# A nanobody against the ribosome silencing factor of Desulfurella

A tryptophan on a helix, with a leucine beside it, was the landmark of the site where a nanobody met the ribosome silencing factor of Desulfurella. All structures and binding changes described here were predicted by computation, and none was observed in an experiment.

Target sequence: MNEILNILCEKKIENIKIIDMRRIQVLFDYFIIGTSNSLNQSLACIDELDKLNAINHVESDDKGDWILIDTGSTIVHLFSESKRKEIDLEYLWKDMPIETFKCK

Starting nanobody: QVKLEESGGGLVQAGRSLRLSCAASEHLSSSYTVGWFRQAPGKERESVAVIIVRFNGISYADSVKGRFTISRDNAKKTLYLQMNSLKPEDTAVYYCAALRIFSDDGWSWGQGTQVTVSS

Backbone model:
């Protein structure tokens, strides 16, 4: 997970939240939610994660406003700012432990 | 976009049970997160029980754990909420909601069904 967070920070992904999903006994441990300001920024994150051989699979909507990166134990959601507000996964999972990750 | 219709609400005495149903216009496949939410007068809407279908993960609000059970019948396109040992604080409008991953339309909501628990 730390390698994923480092890549997101290096690529300037904003407002990174970590949602601890371990309470509900799914096959993964964490969601990471982040704001991407462009498709190119998101693709740069995917390229770096792929170099680590960390990606099981990637899915997205047609416009790249919502991208899911499955790394196994961690599921990364990259959103545009507007799509992030519309979907509001943080509200959906507000009863789970949520941490703001500060880059630096 | 999926259409959702709740039923099964009503007036019930504390300690009794109700079962809510939510009929969906399509199968709630692995691309969905689905659940029950509620809103009491003067309070914000809160999640009650949620299923991440892709991972078969189920989450309950702490206030309903052990009393409420969420379930699905895929053949009938129906989501259920079994509500046991009801308390007056469970009084609220209950909503069924679904989010298809990557949907342009975001969340789909039902119209809500009133549950009133009297002492």
């Amino acid at each position: 997970m730390n390698e994923i967070l480092n890549i997101l920070c290096e690529k300037k992904i904003e407002n990174i939240k970590i949602i601890d999903m371990r309470r509900i006994q799914v096959l993964f441990d964490y969601f990471i939610i982040g704001t991407s300001n462009s498709l190119n920024q998101s693709l740069a994150c995917i390229d770096e994660l792929d170099k680590l051989n960390a990606i099981n699979h990637v899915e997205s909507d047609d416009k790249g406003d919502w991208i899911l990166i499955d790394t196994g134990s961690t599921i990364v959601h990259l959103f545009s700012e507007s799509k992030r507000k519309e979907i509001d996964l943080e509200y959906l999972w507000k009863d789970m432990p949520i941490e703001t990750f500060k880059c630096k | 976009q999926v259409k959702l219709e709740e039923s099964g609400g009503g007036l019930v005495q504390a300690g009794r049970s109700l079962r809510l149903s939510c009929a969906a216009s399509e199968h709630l496949s692995s691309s969905y997160t689905v659940g029950w939410f509620r809103q009491a007068p003067g309070k914000e809407r809160e999640s009650v029980a949620v299923i991440i279908v892709r991972f078969n993960g189920i989450s309950y609000a702490d206030s309903v754990k052990g009393r409420f059970t969420i379930s699905r019948d895929n053949a009938k396109k129906t989501l259920y909420l079994q509500m046991n040992s009801l308390k007056p604080e469970d009084t609220a409008v209950y909503y069924c909601a679904a989010l298809r991953i990557f949907s342009d339309d975001g969340w789909s909501w039902g119209q809500g069904t009133q549950v009133t628990v009297s002492s």

Numbering runs sequentially along each chain and follows no antibody scheme. At the start, the landmark, target Trp93, lay against Val50, Ile52 and Ser59 of the binder's CDR2 loop, while CDR3 covered target Trp66 and its surroundings. Each mutant was made from the best design so far, called the template, and compared with it. All edits were in the binder.

## 1. Gly57Tyr

The Gly57Tyr mutant was predicted to associate less readily than the template and was set aside. Glycine at this CDR2 position had only grazed target Ile24 and Val26, and with tyrosine the complex could not be modelled reliably. The loop may have needed glycine's small size or backbone freedom.

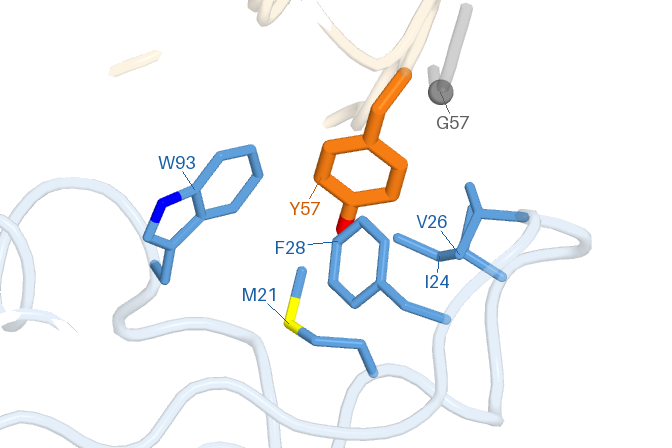
Gly57Tyr, with the old residue in gray, the new side chain in orange, and target residues including Ile24, Val26 and Phe28 in blue. Each close-up shows one of several predicted models, with close polar atoms joined by dashes; the text counts only contacts that most of the models share.

## 2. Arg54Ile + Gly57Asp + Ile58Phe + Leu99Ile

Relative to the template, Arg54Ile + Gly57Asp + Ile58Phe + Leu99Ile weakened the predicted association. The replaced CDR2 residues had touched the target lightly, whereas Leu99 in CDR3 had rested on target Trp66 and Ile87. No dependable structure emerged, so the cause remained open, although Gly57 had again been lost. The template was retained.

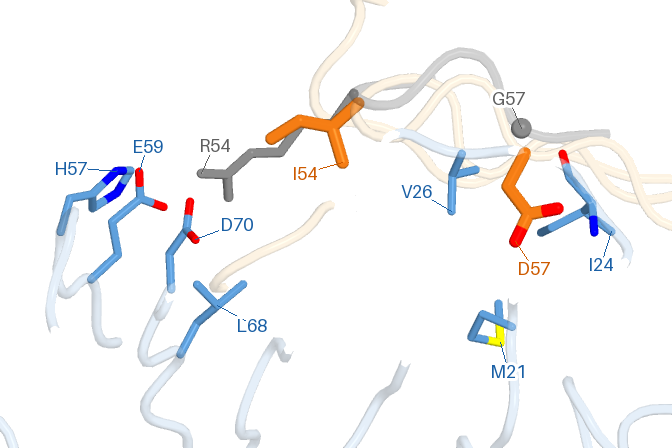
Arg54Ile and Gly57Asp, laid onto the template's pose, near target Ile24, Val26, His57 and Glu59.

## 3. Ile52Tyr

With Ile52Tyr, the binder was predicted to be about on par with the template, which stayed in place. The tyrosine kept isoleucine's contacts with target Phe31 and Trp93 and also reached Phe28. Nearby, binder Phe55 exchanged target Ile75 for Leu27, a shift that may have offset the added aromatic packing.

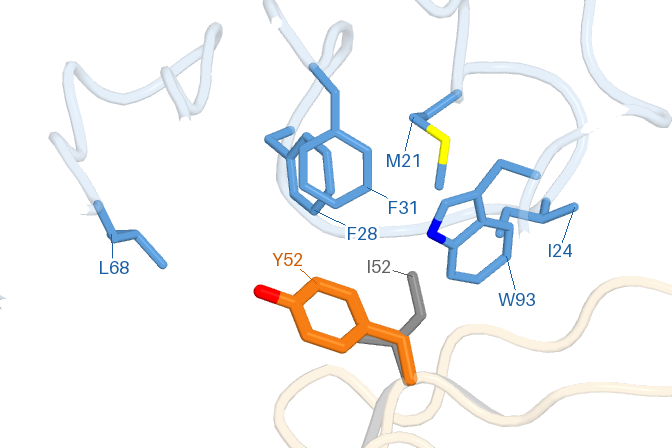
Ile52Tyr among target Phe28, Phe31 and Trp93.

## 4. Phe55Trp

Predicted binding after Phe55Trp was much stronger, and this mutant became the template. The CDR2 phenylalanine had lain against target Val26, Phe28 and Ile75. Tryptophan held these and extended to target Phe31, so its broader ring probably filled this hydrophobic patch more completely.

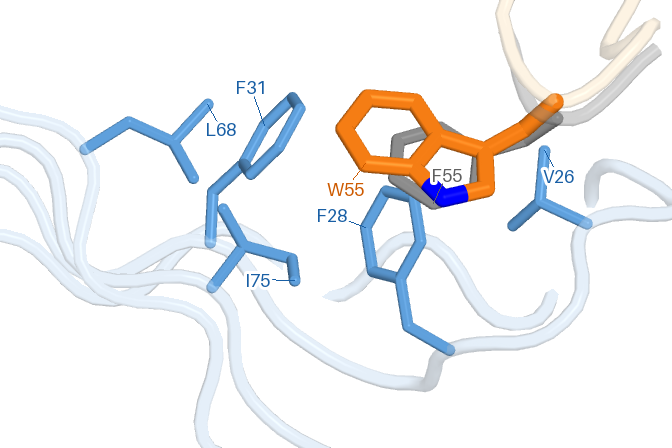
Phe55Trp with target Val26, Phe28, Phe31 and Ile75.

## 5. Ile52Trp + Trp55Tyr + Phe102Asn + Asp105Asn

The expected effect of Ile52Trp + Trp55Tyr + Phe102Asn + Asp105Asn was much weaker binding, and the edits were dropped. Trp52 gained target Leu68 and His77, but Tyr55 lost target Val26 and Phe31. In CDR3, Asn102 gave up phenylalanine's packing, including that on target Trp66 and Leu68, while position 105 stayed marginal. Binder Trp107 also lost its hydrogen bond to the backbone of target Ile87. The loss of nonpolar surface at 55 and 102 plausibly outweighed the gains, though no edit was isolated.

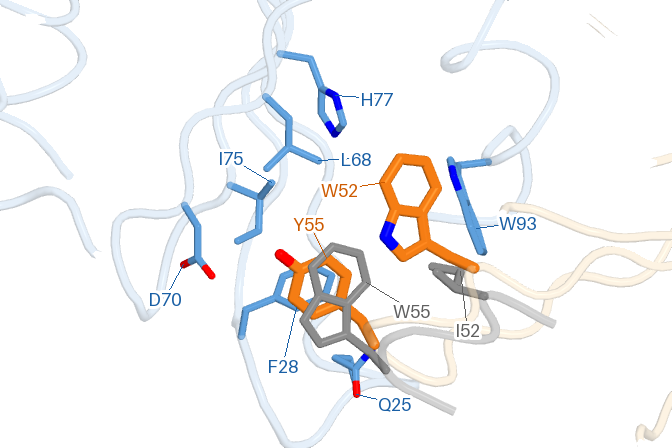
Trp55Tyr and Ile52Trp near target Phe28, Leu68, Ile75, His77 and Trp93.

## 6. Ile101Leu

The Ile101Leu mutant was computed to associate more readily than the template, and replaced it. Isoleucine in CDR3 had packed against target Trp66 alone, whereas leucine also reached Leu68 on the same strand. Since the residues are isomers, the gain probably came from shape, with the branch placed one carbon farther from the backbone.

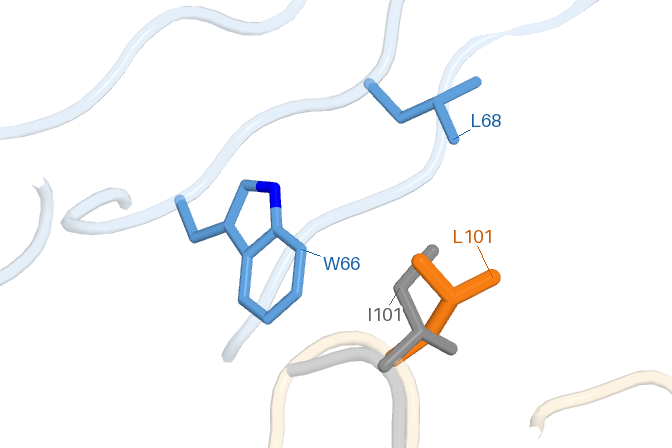
Ile101Leu beside target Trp66 and Leu68.

## 7. Ile52Leu + Arg54Lys + Asn56Asp + Ser59Pro

Ile52Leu + Arg54Lys + Asn56Asp + Ser59Pro greatly weakened the modelled association, so the template stood. Leu52 kept target Trp93 but lost Phe31, and Asp56 drifted from target Gln25. Lys54 preserved a salt bridge to target Glu59, and Pro59 settled against target Ile24 and Trp93. Elsewhere, despite some gains, binder Val50 lost target Leu92 and binder Leu101 lost target Leu68. The remodelled CDR2 may have seated the whole binder differently, but no single edit could be blamed.

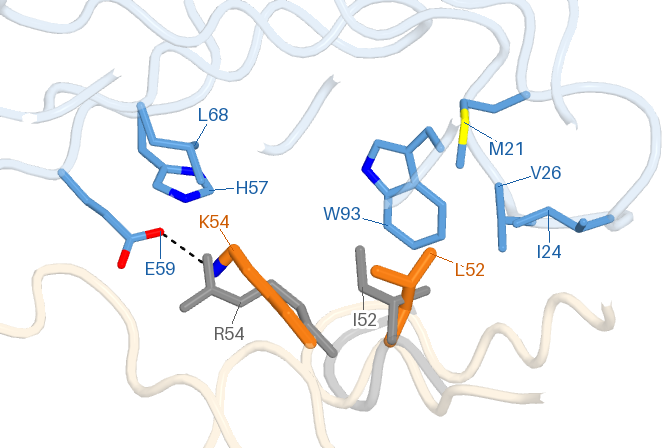
Ile52Leu and Arg54Lys with target Val26, Glu59, Leu68 and Trp93.

## 8. Ile58Val + Ser59Lys + Arg100Tyr + Asp105Tyr

Ile58Val + Ser59Lys + Arg100Tyr + Asp105Tyr gave a poorer predicted binder and was not kept. Where serine had made only glancing contact, Lys59 formed a salt bridge with target Asp95, hydrogen-bonded to the backbone of target Leu92, and lay along target Trp93 and Met96. The other edited positions remained peripheral, and binder Val50 lost target Trp93. That loss, or a cost within the edited loops, may have exceeded the worth of the new contacts.

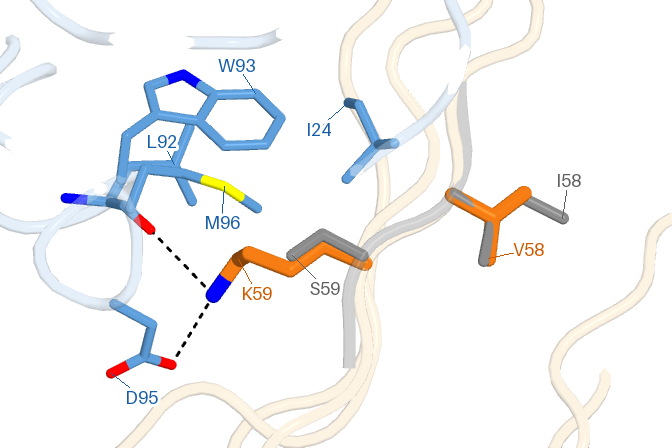
Ser59Lys and Ile58Val near target Ile24, Leu92, Trp93, Asp95 and Met96.

## 9. Ser31Asn + Ile52Met + Val53Ile + Asn56Gly

Computed binding after Ser31Asn + Ile52Met + Val53Ile + Asn56Gly was stronger, and all four edits passed into the template. Met52 added target Val26 and Phe28 to the existing Phe31 and Trp93. Binder Trp55 relinquished target Val26 but gained Leu68 and a backbone-to-backbone hydrogen bond with target Leu27. Positions 31, in CDR1, and 53 made no lasting contact, and position 56 still only brushed target Gln25. A flexible methionine and a glycine may have let CDR2 settle more closely, although their contributions were not separated.

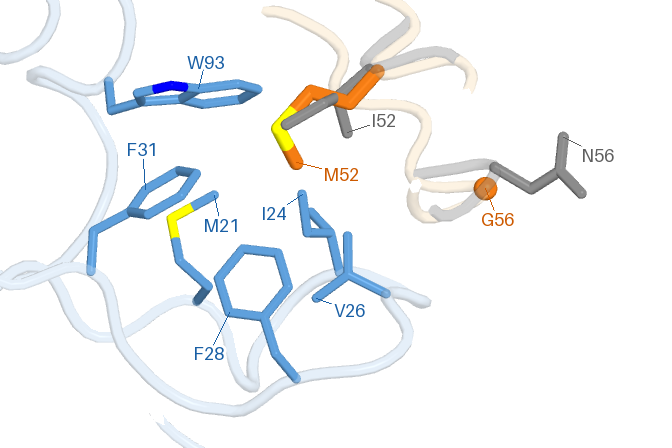
Ile52Met and Asn56Gly with target Val26, Phe28, Phe31 and Trp93.

## 10. Met52Leu + Ile53Val + Trp55Phe + Phe102Leu

The predicted effect of Met52Leu + Ile53Val + Trp55Phe + Phe102Leu was weaker binding, leaving the template unchanged. Leu52 lost target Val26, Phe55 lost target Phe31 and Leu68, and position 53 stayed clear of the target. Leu102 traded target Asp61 and Leu68 for Ile67, and CDR3 lost backbone hydrogen bonds to target Lys83 and Glu86. Shorter or smaller side chains apparently covered less of the site, and the return to Phe55 undid an edit that had helped on its own.

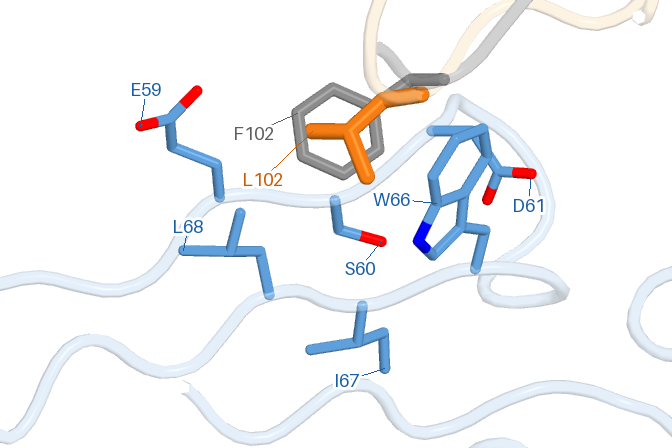
Phe102Leu beside target Glu59, Asp61, Trp66, Ile67 and Leu68.

## 11. Phe102Arg

The Phe102Arg mutant was predicted to associate far less readily than the template and was discarded. Arginine formed a salt bridge with target Glu59 but no longer packed against target Asp61, Trp66 or Leu68. Binder Ser103 and Gly106 lost their backbone hydrogen bonds, and binder Asp104 came near the like-charged target Asp62. Despite its acidic surroundings, this position seemed to need a flat nonpolar ring more than a complementary charge.

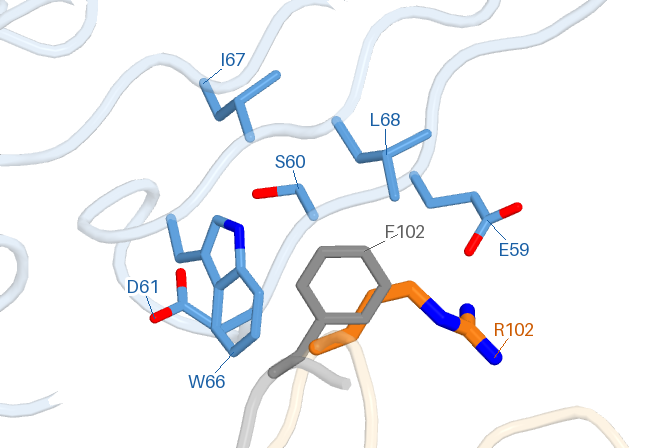
Phe102Arg with target Glu59, Ser60, Asp61, Trp66 and Leu68.

## 12. Asp104Ser

Relative to the template, Asp104Ser did not appreciably alter the predicted association and was not adopted. Asp104 had hydrogen-bonded through its backbone to target Lys83, whereas serine only skimmed target Lys83 and Glu86. Neither that bond nor the negative charge appeared to contribute much by itself.

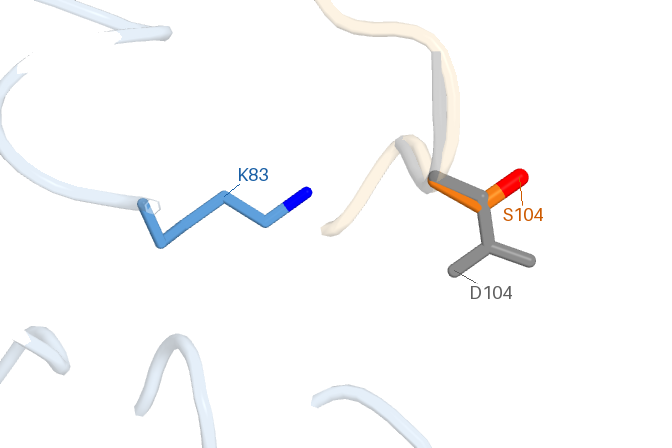
Asp104Ser next to target Lys83.

## 13. Leu101Tyr

With Leu101Tyr, the nanobody was expected to be a poorer binder, so leucine stayed. Tyrosine retained target Trp66 but lost Leu68, and the backbone hydrogen bonds from binder Ser103, Asp104 and Gly106 to target Lys83 and Glu86 disappeared. The long ring probably fitted badly and displaced CDR3 from the target helix.

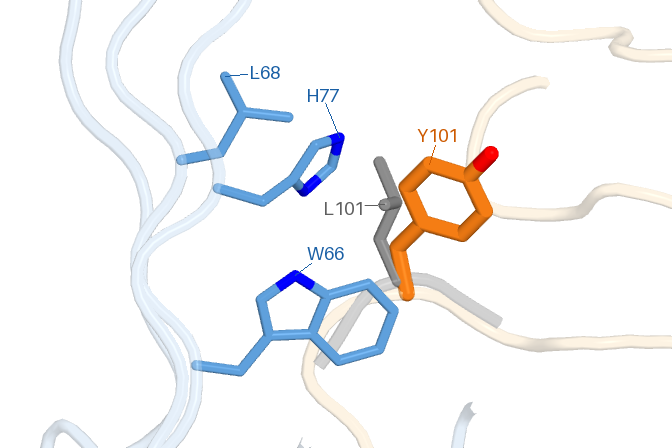
Leu101Tyr near target Trp66, Leu68 and His77.

## 14. Leu101Phe + Phe102Thr + Asp104Glu + Trp107Gln

Modelled binding after Leu101Phe + Phe102Thr + Asp104Glu + Trp107Gln was much weaker, and the template was kept. Leu101 and Phe102 had covered target Trp66 and Leu68, Asp104 had bonded to target Lys83, and Trp107 had lain against target Ile87 and Leu92. The mutant could not be placed with confidence, so the loss of CDR3's hydrophobic anchors was only a plausible explanation.

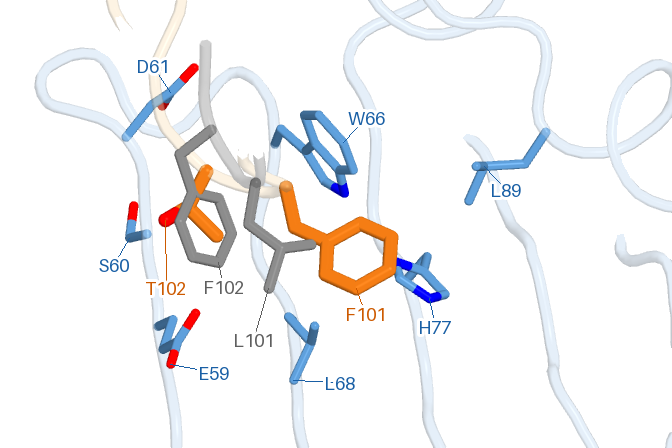
Phe102Thr and Leu101Phe with target Glu59, Trp66, Leu68 and His77.

## 15. Trp55His + Leu99Asn + Arg100Tyr + Ser103Ile

The computed effect of Trp55His + Leu99Asn + Arg100Tyr + Ser103Ile was a large loss of binding, and none of the edits was retained. Trp55 had occupied the patch around target Phe28 and Phe31, and Leu99 had bridged target Trp66 and Ile87. Making both more polar probably harmed both loops, but without a trustworthy structure this could not be separated from the edits at 100 and 103.

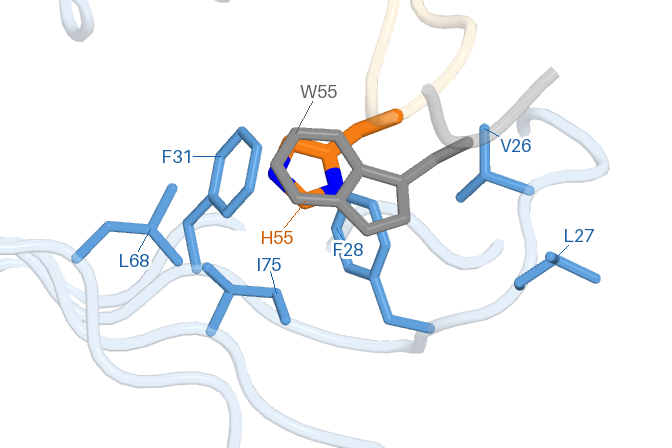
Trp55His among target Leu27, Phe28, Phe31, Leu68 and Ile75.

## 16. Leu101Ile

The Leu101Ile mutant was predicted to associate less readily than the template, which kept its leucine. Isoleucine held target Trp66 but fell short of Leu68, and binder Asp104 lost its backbone bond to target Lys83. This mirrored mutant 6 and supported the inference that branching mattered here.

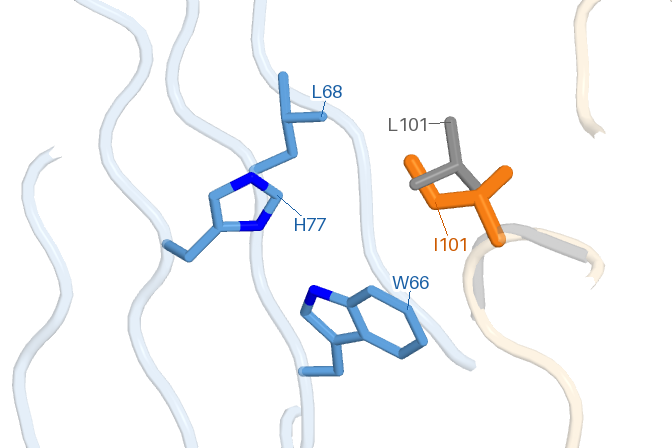
Leu101Ile beside target Trp66, Leu68 and His77.

## 17. Ser59Gly

Relative to the template, Ser59Gly weakened the computed association and was rejected. The CDR2 serine had nestled against target Ile24 and Trp93, which glycine scarcely reached. Even this small side chain seemed to supply useful packing, though glycine may also have loosened the backbone.

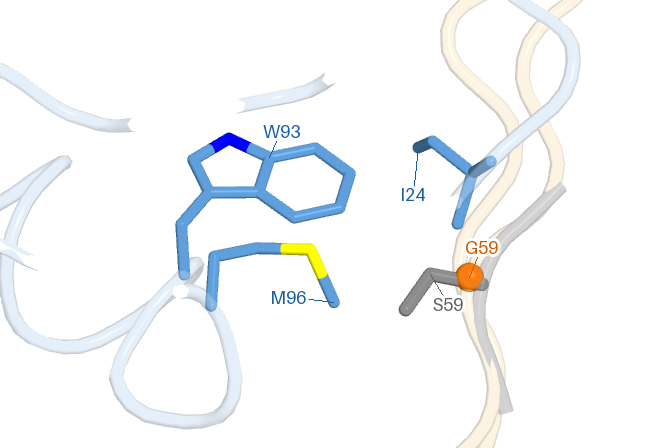
Ser59Gly near target Ile24, Trp93 and Met96.

## 18. Arg100Tyr

Arg100Tyr gave a far poorer predicted binder than the template, and arginine was kept. Both residues made only slight contact with target Trp66, so the contacts did not explain the result. Arginine may have supported the conformation of CDR3, in which case the same edit could also have burdened mutants 8 and 15.

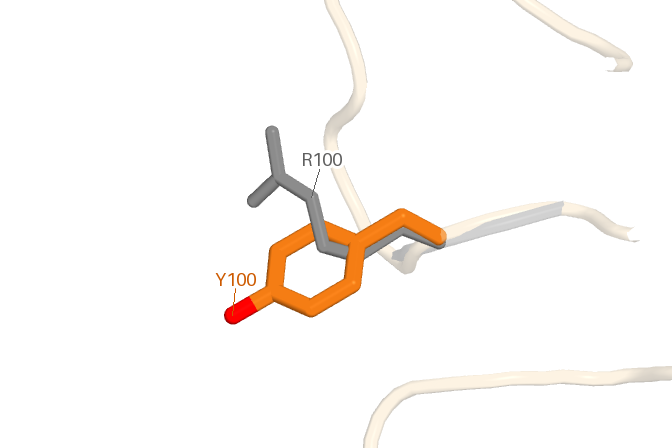
Arg100Tyr, with no target residue close enough to be drawn.

## 19. Arg100Pro

Predicted binding after Arg100Pro was weaker, and the template stood. Proline, like arginine, only grazed target Trp66, but neighbouring binder Leu99 lost its packing on that residue. Proline's constrained backbone may have bent the loop, again suggesting an indirect role for position 100.

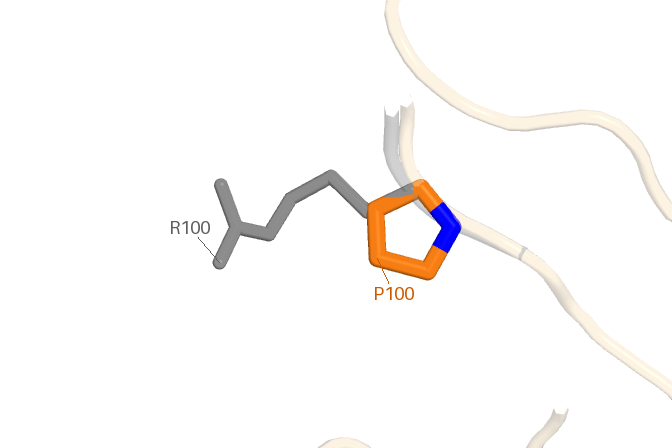
Arg100Pro, with no target residue within drawing distance.

## What the predictions favored

The best design was mutant 9, which was predicted to bind far more strongly than the starting nanobody. It carried Ser31Asn + Ile52Met + Val53Ile + Phe55Trp + Asn56Gly + Ile101Leu, and its interface was modelled with confidence.

Final nanobody: QVKLEESGGGLVQAGRSLRLSCAASEHLSSNYTVGWFRQAPGKERESVAVIMIRWGGISYADSVKGRFTISRDNAKKTLYLQMNSLKPEDTAVYYCAALRLFSDDGWSWGQGTQVTVSS

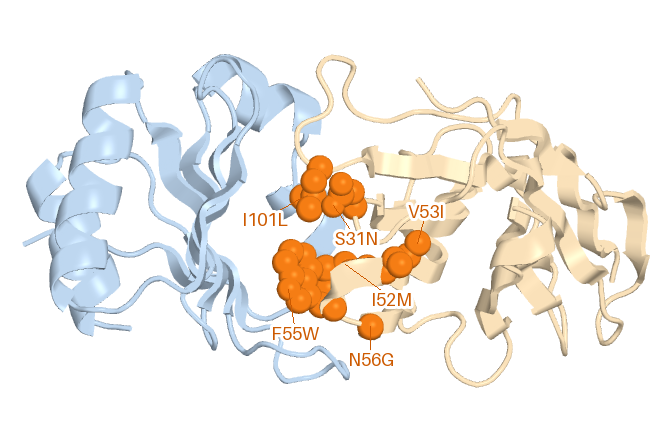
The whole final complex, with the target in pale blue, the binder in pale orange, and side chains that differ from the start as orange spheres.

The predictions favored closely fitted hydrophobic side chains on two adjoining patches. On the patch around target Phe28, Phe31 and Trp93, the clearest preference was for tryptophan at binder position 55. Methionine at 52 and glycine at 56 belonged to the best combination without being tested alone, and serine did better than glycine at 59.

Over target Trp66 and Leu68, the preferred binder residues were leucine at 101 and phenylalanine at 102. Binder Leu99 and Trp107 extended this packing to target Ile87, and Phe37 and Val50 met target Leu92, although none of these was edited singly. A salt bridge from binder Arg54 to target Glu59 and hydrogen bonds from the CDR3 backbone to target Lys83 and Glu86 accompanied the packing, with position 104 tolerating serine.

The predictions argued against tyrosine in place of binder Gly57, isoleucine or tyrosine at 101, and replacing Arg100 with tyrosine or proline, however little it touched the target. They also disfavored every mutant that put a smaller or more polar residue at 55 or 102, even when a new salt bridge came in exchange.